# Reading an antibody interface with a T6SS amidase immunity protein

The target is a type VI secretion system (T6SS) amidase immunity protein from Flavobacteriales, possibly a single domain of it: MGIKMISTALCVFFSTIITAQTESVILKKYALHKCLSDNYKSADPSFISHDYSASYMFQIKNADYNKLNLLDKHIEETTSDYYKMGITENLEDSKANYIFWHCMDFYESKELNNYIRKLIGVTTKKKTSKK

The starting binder is an antibody Fv: VH: QVQLVQSGAEVKKPGSSVKVSCKASGGTFTSYYIHWVRQAPGQGLEWIGRINPSSGSTNYNQKFKGRATITADKSTSTAYMELSSLRSEDTAVYYCARTKSSYSLALHYWGQGTLVTVSS VL: QIQLTQSPSSLSASVGDRVTITCSASSSVVVVYWYQQKPGKAPKAWIYYTDDLESGVPSRFSGSGSGTDYTLTISSLQPEDFATYYCQQGDGFPGTFGGGTKVEIK

Predicted structure:
């Protein structure tokens, strides 16, 4: 009785921790891909048009569409201009972009980490079913 | 020491336009959105819009679309907000503000405010 | 666009009291920001990302909340905390502000 109850509680707790860590990594990768994809559609669509990373994540990672809709708005507000940033820095190539640099900075930012941590907390209750 | 210094107070008649300036110093002007927020006397804060000085891209509160025009001059590190077809309810202190980082949406640096009074 | 309703619109409390200000969103958001404004001054960023205090903000301030309901709490009110506090949602254009809560010291 006690051993089985302890094992069940430990499994639930361990599963919650693993899910939160995995979800954070998935959402950060999603944010990076969306930053790149949205900006490259404006700058060089052929570069990104065959990258199916977002679809891969949906197919095998059990995506939460409500969280993704919130994250999409945040990414758009933060990163939608990246394809235009720094254009005048390269006088030799009028088509130059710095999308990769800006999107990697966004991916690594404390701001994105803080946002995702709060975003995960919005839906963590469903997984644990605890109050 | 990021500083945002705004143009002086203005008195305008209804139907006219006003253009408020916001000169930035102490940072890289083109790396950060400049926001415009107003506050009517005794009232709360109201977001007008923002500009990315690097790209010139703007976003506006729907309430001000068609009346507000936000611009930036990279050579002088100055943002501008022009509000047309002024009404008495446009009487407010107009603030420019900047985020703390290029990845934040929170407004950390604020100008001193510009009082715009609209009266007959 | 998302509407933010702050409650109460004003309050009076004594030094040492625990004060709680609420900010309710018309639809779910992920984070809010909080600003403090004293009369005649520009707002100051006070709390980022719901619960992350700006540098120099006293530890008697805290933020919490999720979804549609957010709070700013002052655990032991001090005379210098007289101000108006605004929330701002951080998840959609436009970044709307709440109507403000004026805190007065008795």

Numbering runs sequentially along each chain. Binder residues are marked VH or VL, and all others belong to the target. Every structure and outcome here is computed, by comparing predicted interfaces, rather than measured.

Where does the antibody sit? CDR-H1 and CDR-H2 gather hydrogen bonds around the target's Asp81, while CDR-H3 meets His74, Glu77 and the stretch from Asp105 to Glu111. VL covers a helical, partly hydrophobic patch including Leu70, Tyr115, Lys118 and Leu119.

Each step mutates the best design so far, called the parent, and is compared with it.

## Step 1: VH Ser101Lys

What does VH Ser101Lys do to binding strength?

Result: Predicted binding strength decreases, and the parent stays. This CDR-H3 serine hydrogen-bonds to Glu111. Lysine might seem a natural partner for that acid, but it cannot be placed reliably, so the cause of the loss is uncertain.

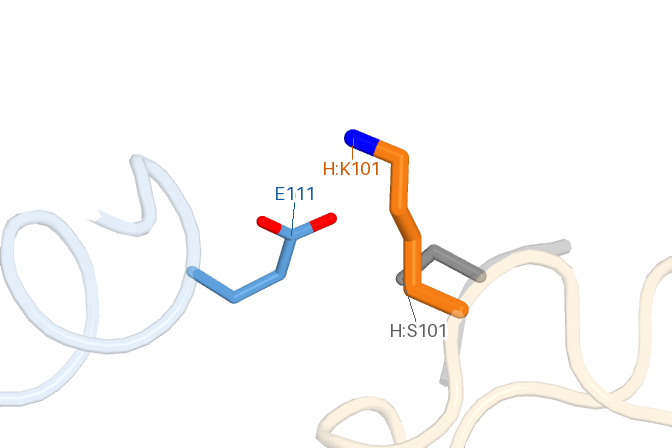
VH Ser101Lys beside Glu111, with the old side chain gray, the new one orange and target residues blue. In every panel, a dashed line is a polar contact in that particular model; the discussion ignores those that don't recur across predictions.

## Step 2: VH Ser102Pro and VL Val29Ile

Suppose we can only afford variants that improve predicted binding. Does VH Ser102Pro with VL Val29Ile qualify?

Result: It qualifies; predicted binding goes up, and both mutations enter the parent. In CDR-H3, serine grazes Thr78 and Tyr82, whereas proline makes no lasting contact. In CDR-L1, valine and isoleucine both just brush Val122. Elsewhere, VH Ser57 trades its hydrogen bond to Asp81 for packing. Proline may stiffen its loop usefully, but neither mutation can be credited alone.

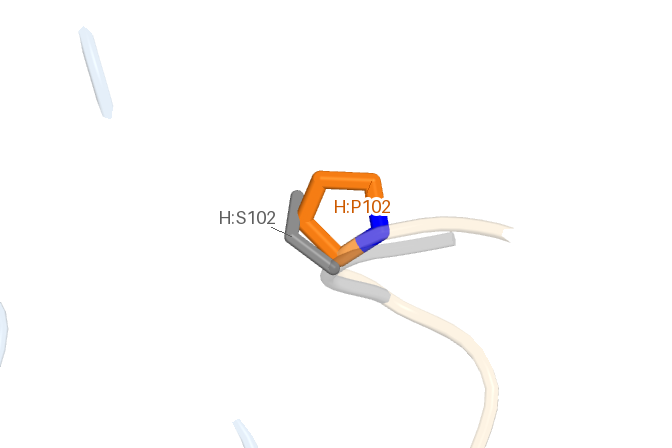
VH Ser102Pro, with no target residue near enough to draw.

## Step 3: VH Ser55Asn

Does VH Ser55Asn weaken the interaction?

Result: Yes, the modelled interaction weakens, so we keep the parent. This CDR-H2 serine hydrogen-bonds to Asp81 and rests against Asp81 and Lys84. Asparagine keeps the bond and the Lys84 contact, but neither it nor VH Ser57 now packs against Asp81. The larger side chain probably disturbs a close fit.

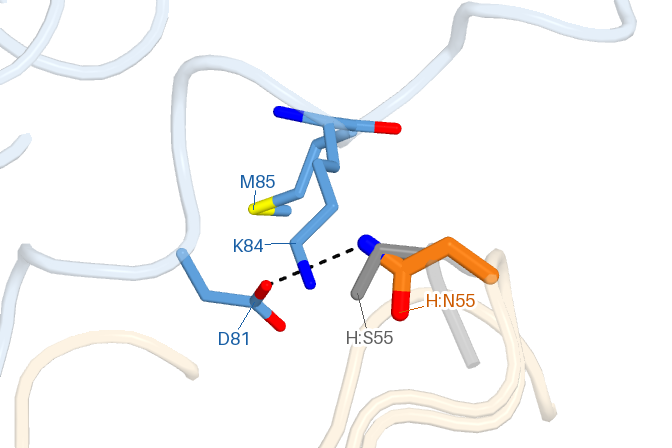
VH Ser55Asn with Asp81, Lys84 and Met85.

## Step 4: VL Tyr49Phe

How does VL Tyr49Phe affect binding strength?

Result: Predicted strength is essentially unaffected, and the parent stands. Either ring at this CDR-L2 position lies against Glu111 and Asn114, suggesting that the hydroxyl contributes little.

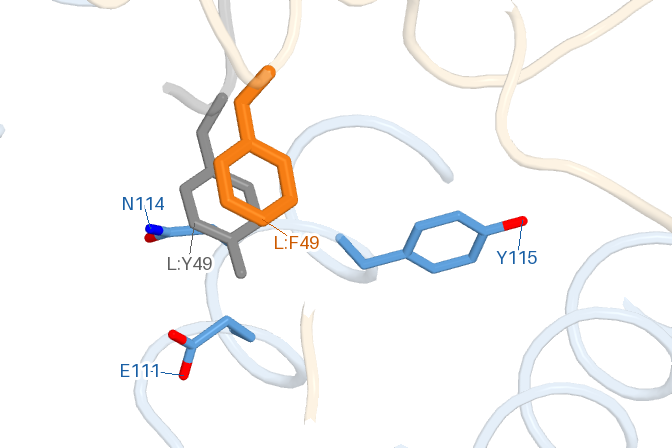
VL Tyr49Phe with Glu111, Asn114 and Tyr115.

## Step 5: VL Tyr49Pro

Does VL Tyr49Pro earn a place in our budget?

Result: It doesn't; computed binding goes down, and tyrosine stays. Proline still meets Asn114 but loses Glu111, and VH Ser57 stops packing against Asp81. Since phenylalanine is tolerated, the reach of an aromatic ring seems to matter, although proline may also distort the backbone.

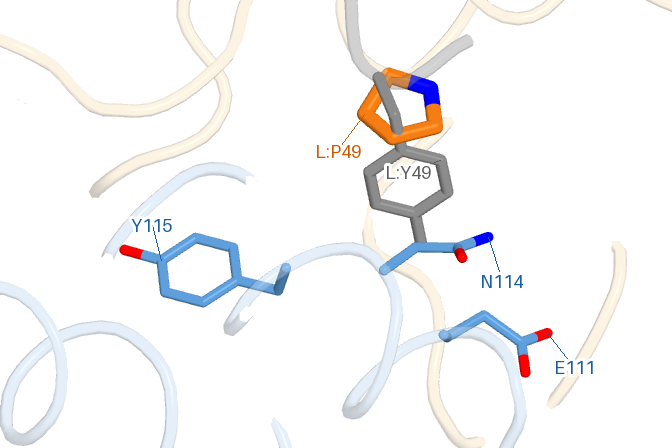
VL Tyr49Pro with Glu111, Asn114 and Tyr115.

## Step 6: VH Tyr103Leu and VL Val30Trp

Do VH Tyr103Leu and VL Val30Trp together loosen the interaction?

Result: Yes, the predicted interaction is far weaker, and both are dropped. In the parent, the CDR-H3 tyrosine spans Asp105, Phe106, Ser109 and Glu111, while the CDR-L1 valine nestles among Leu70, Tyr115, Lys118 and Leu119. Neither replacement has a trustworthy modelled position. Leucine may be too short or tryptophan too bulky, but we cannot separate their effects.

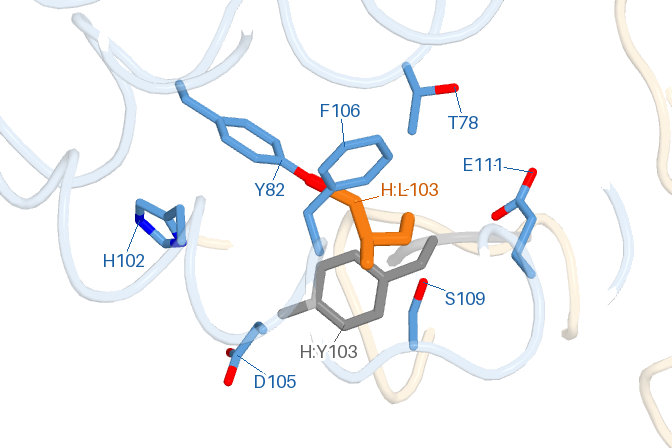
VH Tyr103Leu with target residues including Asp105, Phe106, Ser109 and Glu111.

## Step 7: VH Ser101Thr and VL Asp91Tyr

What is the impact of VH Ser101Thr with VL Asp91Tyr?

Result: Predicted binding strength decreases, so the parent remains. Threonine preserves the hydrogen bond to Glu111 and adds packing there. In CDR-L3, aspartate skims His74, Glu77 and Tyr115, while tyrosine skims only Glu77. VH Ser57 also loses its packing against Asp81. These mixed changes do not identify which mutation is responsible.

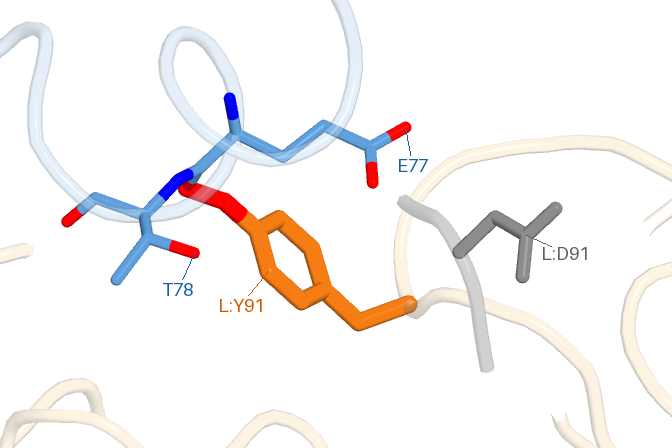
VL Asp91Tyr near Glu77 and Thr78, with the old binder laid onto the new pose.

## Step 8: VH Ser57Glu

If we pay only for improvements, does VH Ser57Glu qualify?

Result: It doesn't; expected binding goes down, and serine stays. This CDR-H2 serine packs against Asp81 and hydrogen-bonds to Lys84. Glutamate forms a salt bridge with Lys84 but brings its negative charge close to Asp81. Repulsion plausibly outweighs attraction, so check every neighbour before adding a charge.

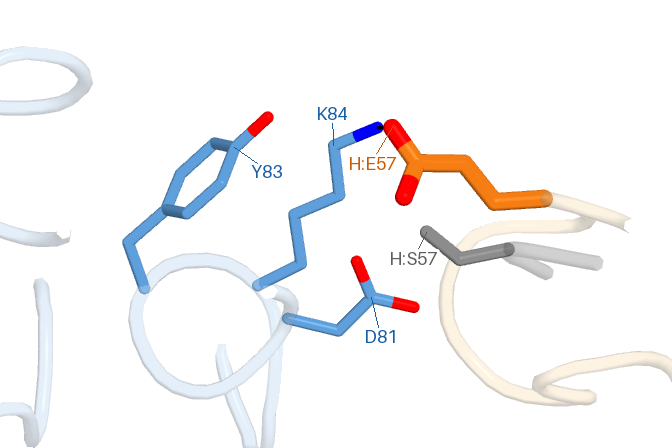
VH Ser57Glu with Asp81, Tyr83 and Lys84.

## Step 9: VH Tyr103Lys

Does VH Tyr103Lys weaken the interaction?

Result: No, the modelled interaction is essentially unaffected, and the parent keeps tyrosine. Lysine covers the same Asp105, Phe106, Ser109 and Glu111, and adds a hydrogen bond to Tyr82. Its long hydrocarbon stem and polar tip apparently stand in for tyrosine's ring and hydroxyl.

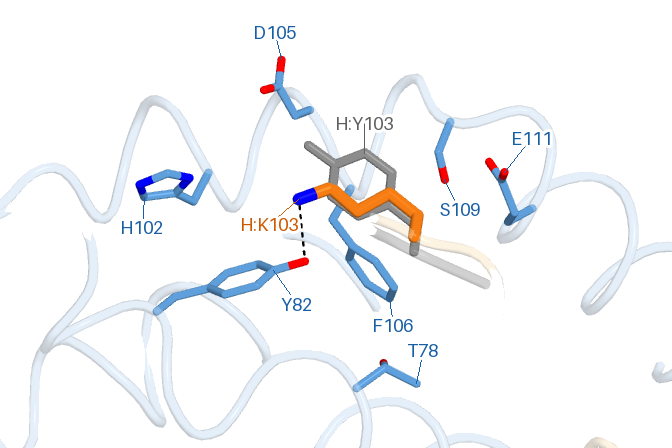
VH Tyr103Lys with target residues including Tyr82, Asp105, Phe106 and Glu111.

## Step 10: VH Phe29Ser

What happens to binding strength with VH Phe29Ser?

Result: Predicted strength increases, and this variant becomes the parent. Neither side chain at this CDR-H1 position holds a contact with the target. However, VH Tyr33 gains packing against Asp81, and VL Asp91 gains a hydrogen bond to Tyr115. The effect is presumably indirect, perhaps through a change in how the loop settles.

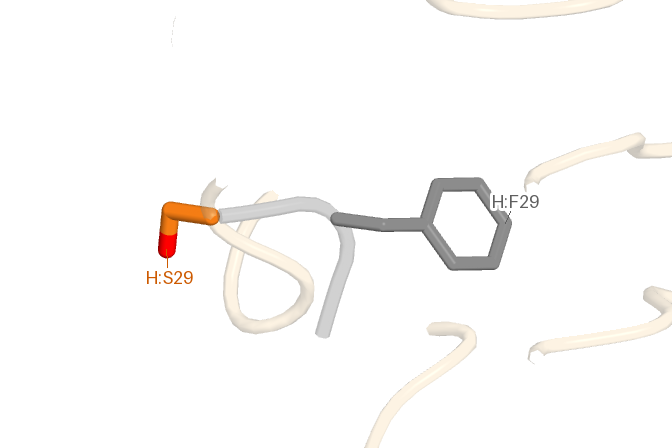
VH Phe29Ser, with no target residue near enough to draw.

## Step 11: VL Val31Tyr and VL Gly90His

Is VL Val31Tyr with VL Gly90His worth our budget?

Result: It isn't; computed binding goes down, and neither is kept. In CDR-L1, tyrosine meets Tyr115 and Lys118 just as valine does. In CDR-L3, histidine replaces glycine's faint touch on His74 with a hydrogen bond to Glu77. VH Tyr103 gains packing against Tyr82 and a hydrogen bond to Asp105, but comes off Glu111. The contacts do not readily explain the decline.

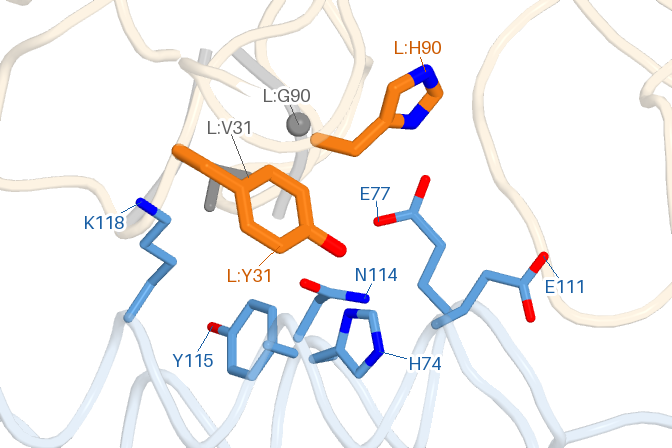
VL Val31Tyr and VL Gly90His with target residues including His74, Glu77, Tyr115 and Lys118.

## Step 12: VH Ser55Glu

Does the interaction suffer with VH Ser55Glu?

Result: Yes, it is predicted to weaken greatly, and the parent stays. Glutamate gives up serine's hydrogen bond and packing with Asp81, lying against Lys84 and Met85 and bonding to the Gly86 backbone. VH Tyr33 and VH Ser57 lose their packing against Asp81, as does VH Leu105 against Glu77. New backbone hydrogen bonds, from VL Asp91 to His74 and VL Phe93 to Glu77, do not compensate. As with asparagine, size probably disrupts the fit, here compounded by a charge matching that of Asp81.

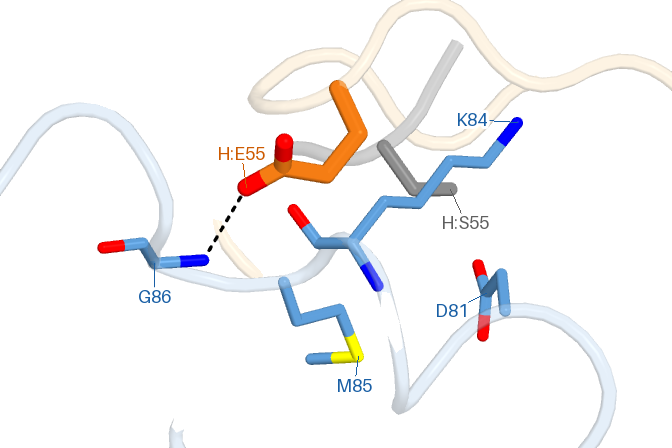
VH Ser55Glu with Asp81, Lys84, Met85 and Gly86.

## Step 13: VL Ser27Glu

How does binding strength respond to VL Ser27Glu?

Result: Computed strength is about the same, so we keep the parent. Neither residue at this CDR-L1 position engages the target steadily, and the added charge seems to find no lasting partner among the nearby target lysines.

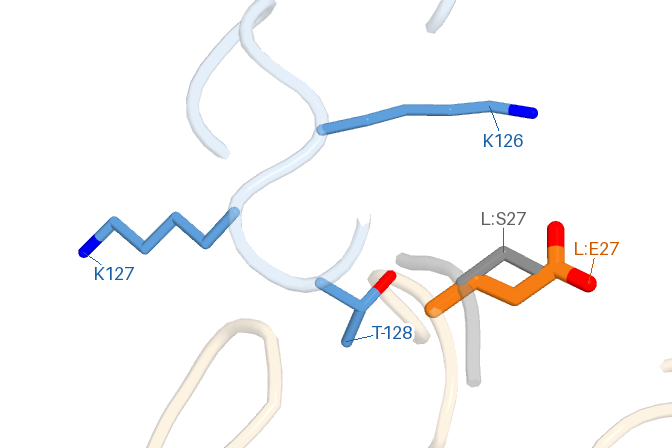
VL Ser27Glu with Lys126, Lys127 and Thr128.

## Step 14: VL Ser28Leu

Does VL Ser28Leu qualify for our budget?

Result: It qualifies; predicted binding goes up, and leucine joins the parent. Serine at this CDR-L1 position only brushes Leu70 and Val122, whereas leucine packs against Val122. Burying those two hydrophobic side chains together is the likely benefit.

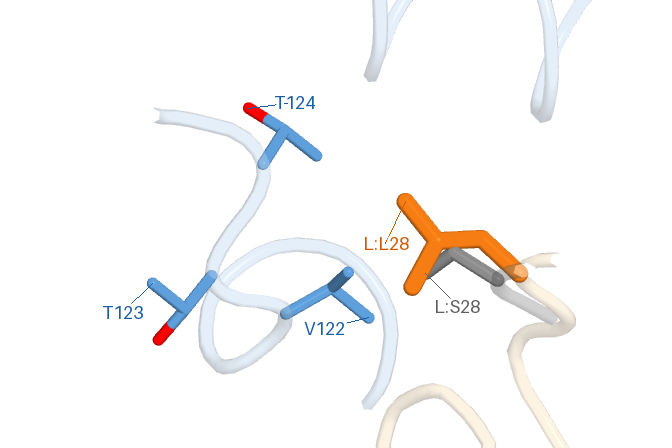
VL Ser28Leu with Val122, Thr123 and Thr124.

## Step 15: VH Ser57Thr and VL Gly92Asn

Do VH Ser57Thr and VL Gly92Asn weaken the interaction?

Result: No, the predicted interaction hardly changes, and the parent stands. Threonine retains the packing against Asp81 and adds a hydrogen bond to Lys84. In CDR-L3, glycine's backbone hydrogen bond to Glu77 gives way to one between asparagine and Lys73, while VH Tyr103 loses packing against Thr78. Gains and losses may cancel.

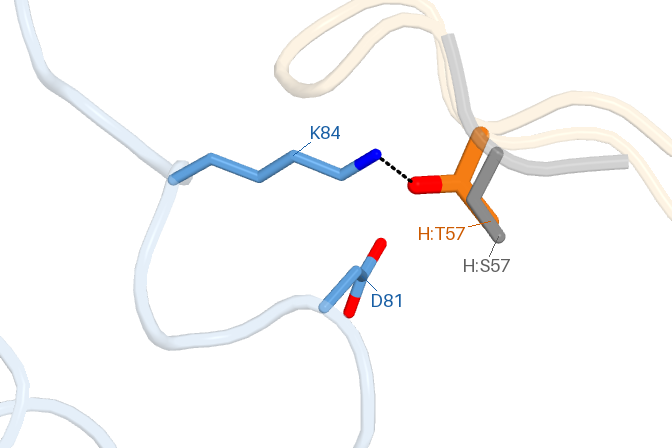
VH Ser57Thr with Asp81 and Lys84.

## Step 16: VL Gly95Ala

What effect does VL Gly95Ala have on binding strength?

Result: Modelled strength is essentially unaffected, and glycine stays. This CDR-L3 position makes no persistent target contact in either form. VL Asp91 loses its packing against Tyr115, apparently at little cost.

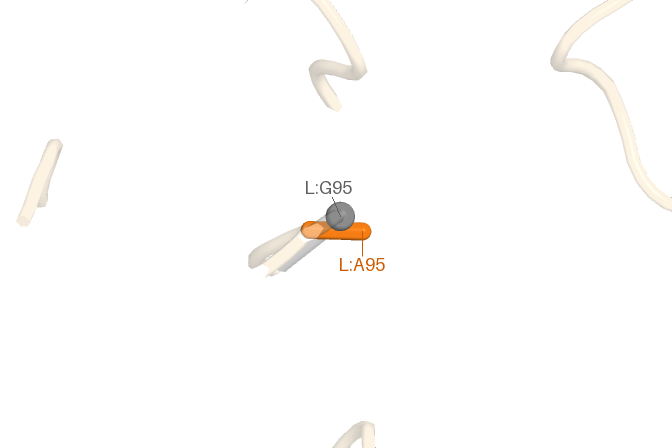
VL Gly95Ala, with no target residue near enough to draw.

## Step 17: VL Leu28Gly and VL Gly92Leu

Should we spend our budget on VL Leu28Gly with VL Gly92Leu?

Result: No; predicted binding goes down, and the parent remains. VL Gly28 loses the packing against Val122 and merely grazes Leu70. VL Leu92 lies against Lys73 and Glu77 but lacks the backbone hydrogen bond to Glu77. Step 14 suggests that losing the Val122 contact matters, though either mutation could contribute.

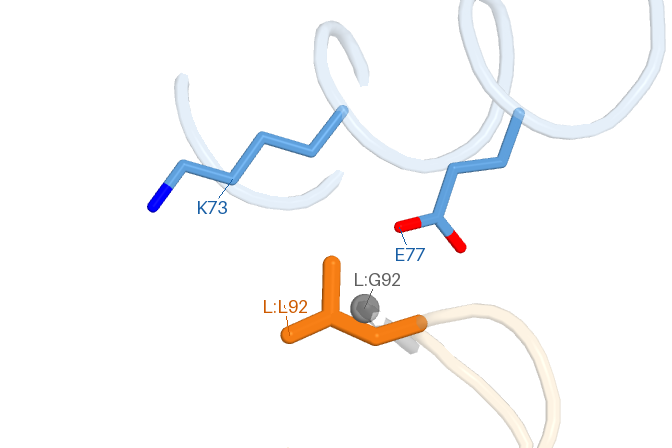
VL Gly92Leu with Lys73 and Glu77.

## The overall best design

The parent from step 14 ranks highest, with far better predicted binding than the start. It carries VH Phe29Ser, VH Ser102Pro, VL Ser28Leu and VL Val29Ile.

Its sequence is: VH: QVQLVQSGAEVKKPGSSVKVSCKASGGTSTSYYIHWVRQAPGQGLEWIGRINPSSGSTNYNQKFKGRATITADKSTSTAYMELSSLRSEDTAVYYCARTKSPYSLALHYWGQGTLVTVSS VL: QIQLTQSPSSLSASVGDRVTITCSASSLIVVVYWYQQKPGKAPKAWIYYTDDLESGVPSRFSGSGSGTDYTLTISSLQPEDFATYYCQQGDGFPGTFGGGTKVEIK

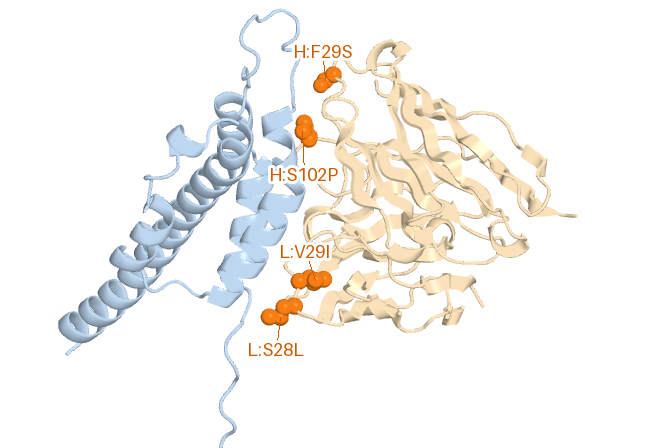
The whole final complex, with the target pale blue, the binder pale orange and side chains that differ from the start as orange spheres.

## What does this target want from a binder?

Around Asp81, the predictions favour a close polar fit, with hydrogen bonds from VH Tyr33, VH Asn52 and VH Ser55. They prefer small, uncharged side chains at VH 55 and VH 57. At Glu111 they favour VH Ser101 as a hydrogen-bond partner and an aromatic ring at VL 49, while VH 103 accepts a long side chain with a polar tip, either tyrosine or lysine.

On the hydrophobic patch, the favoured design places VL Val30 and VL Val31 against Tyr115 and Lys118, and VL Leu28 against Val122. VL Asp51 forms a salt bridge with Lys118, and VH Arg50 and the VL Gly92 backbone hydrogen-bond at Glu77. Away from firm contacts, the predictions also favour VH Ser29, and VH Pro102 paired with VL Ile29.

They disfavour glutamate beside Asp81, asparagine at VH 55, lysine at VH 101, proline at VL 49, and the combination of VH Leu103 with VL Trp30. Bulky replacements in CDR-L3 appear only in pairs predicted to bind less well, so they call for caution, although their individual effects remain unknown.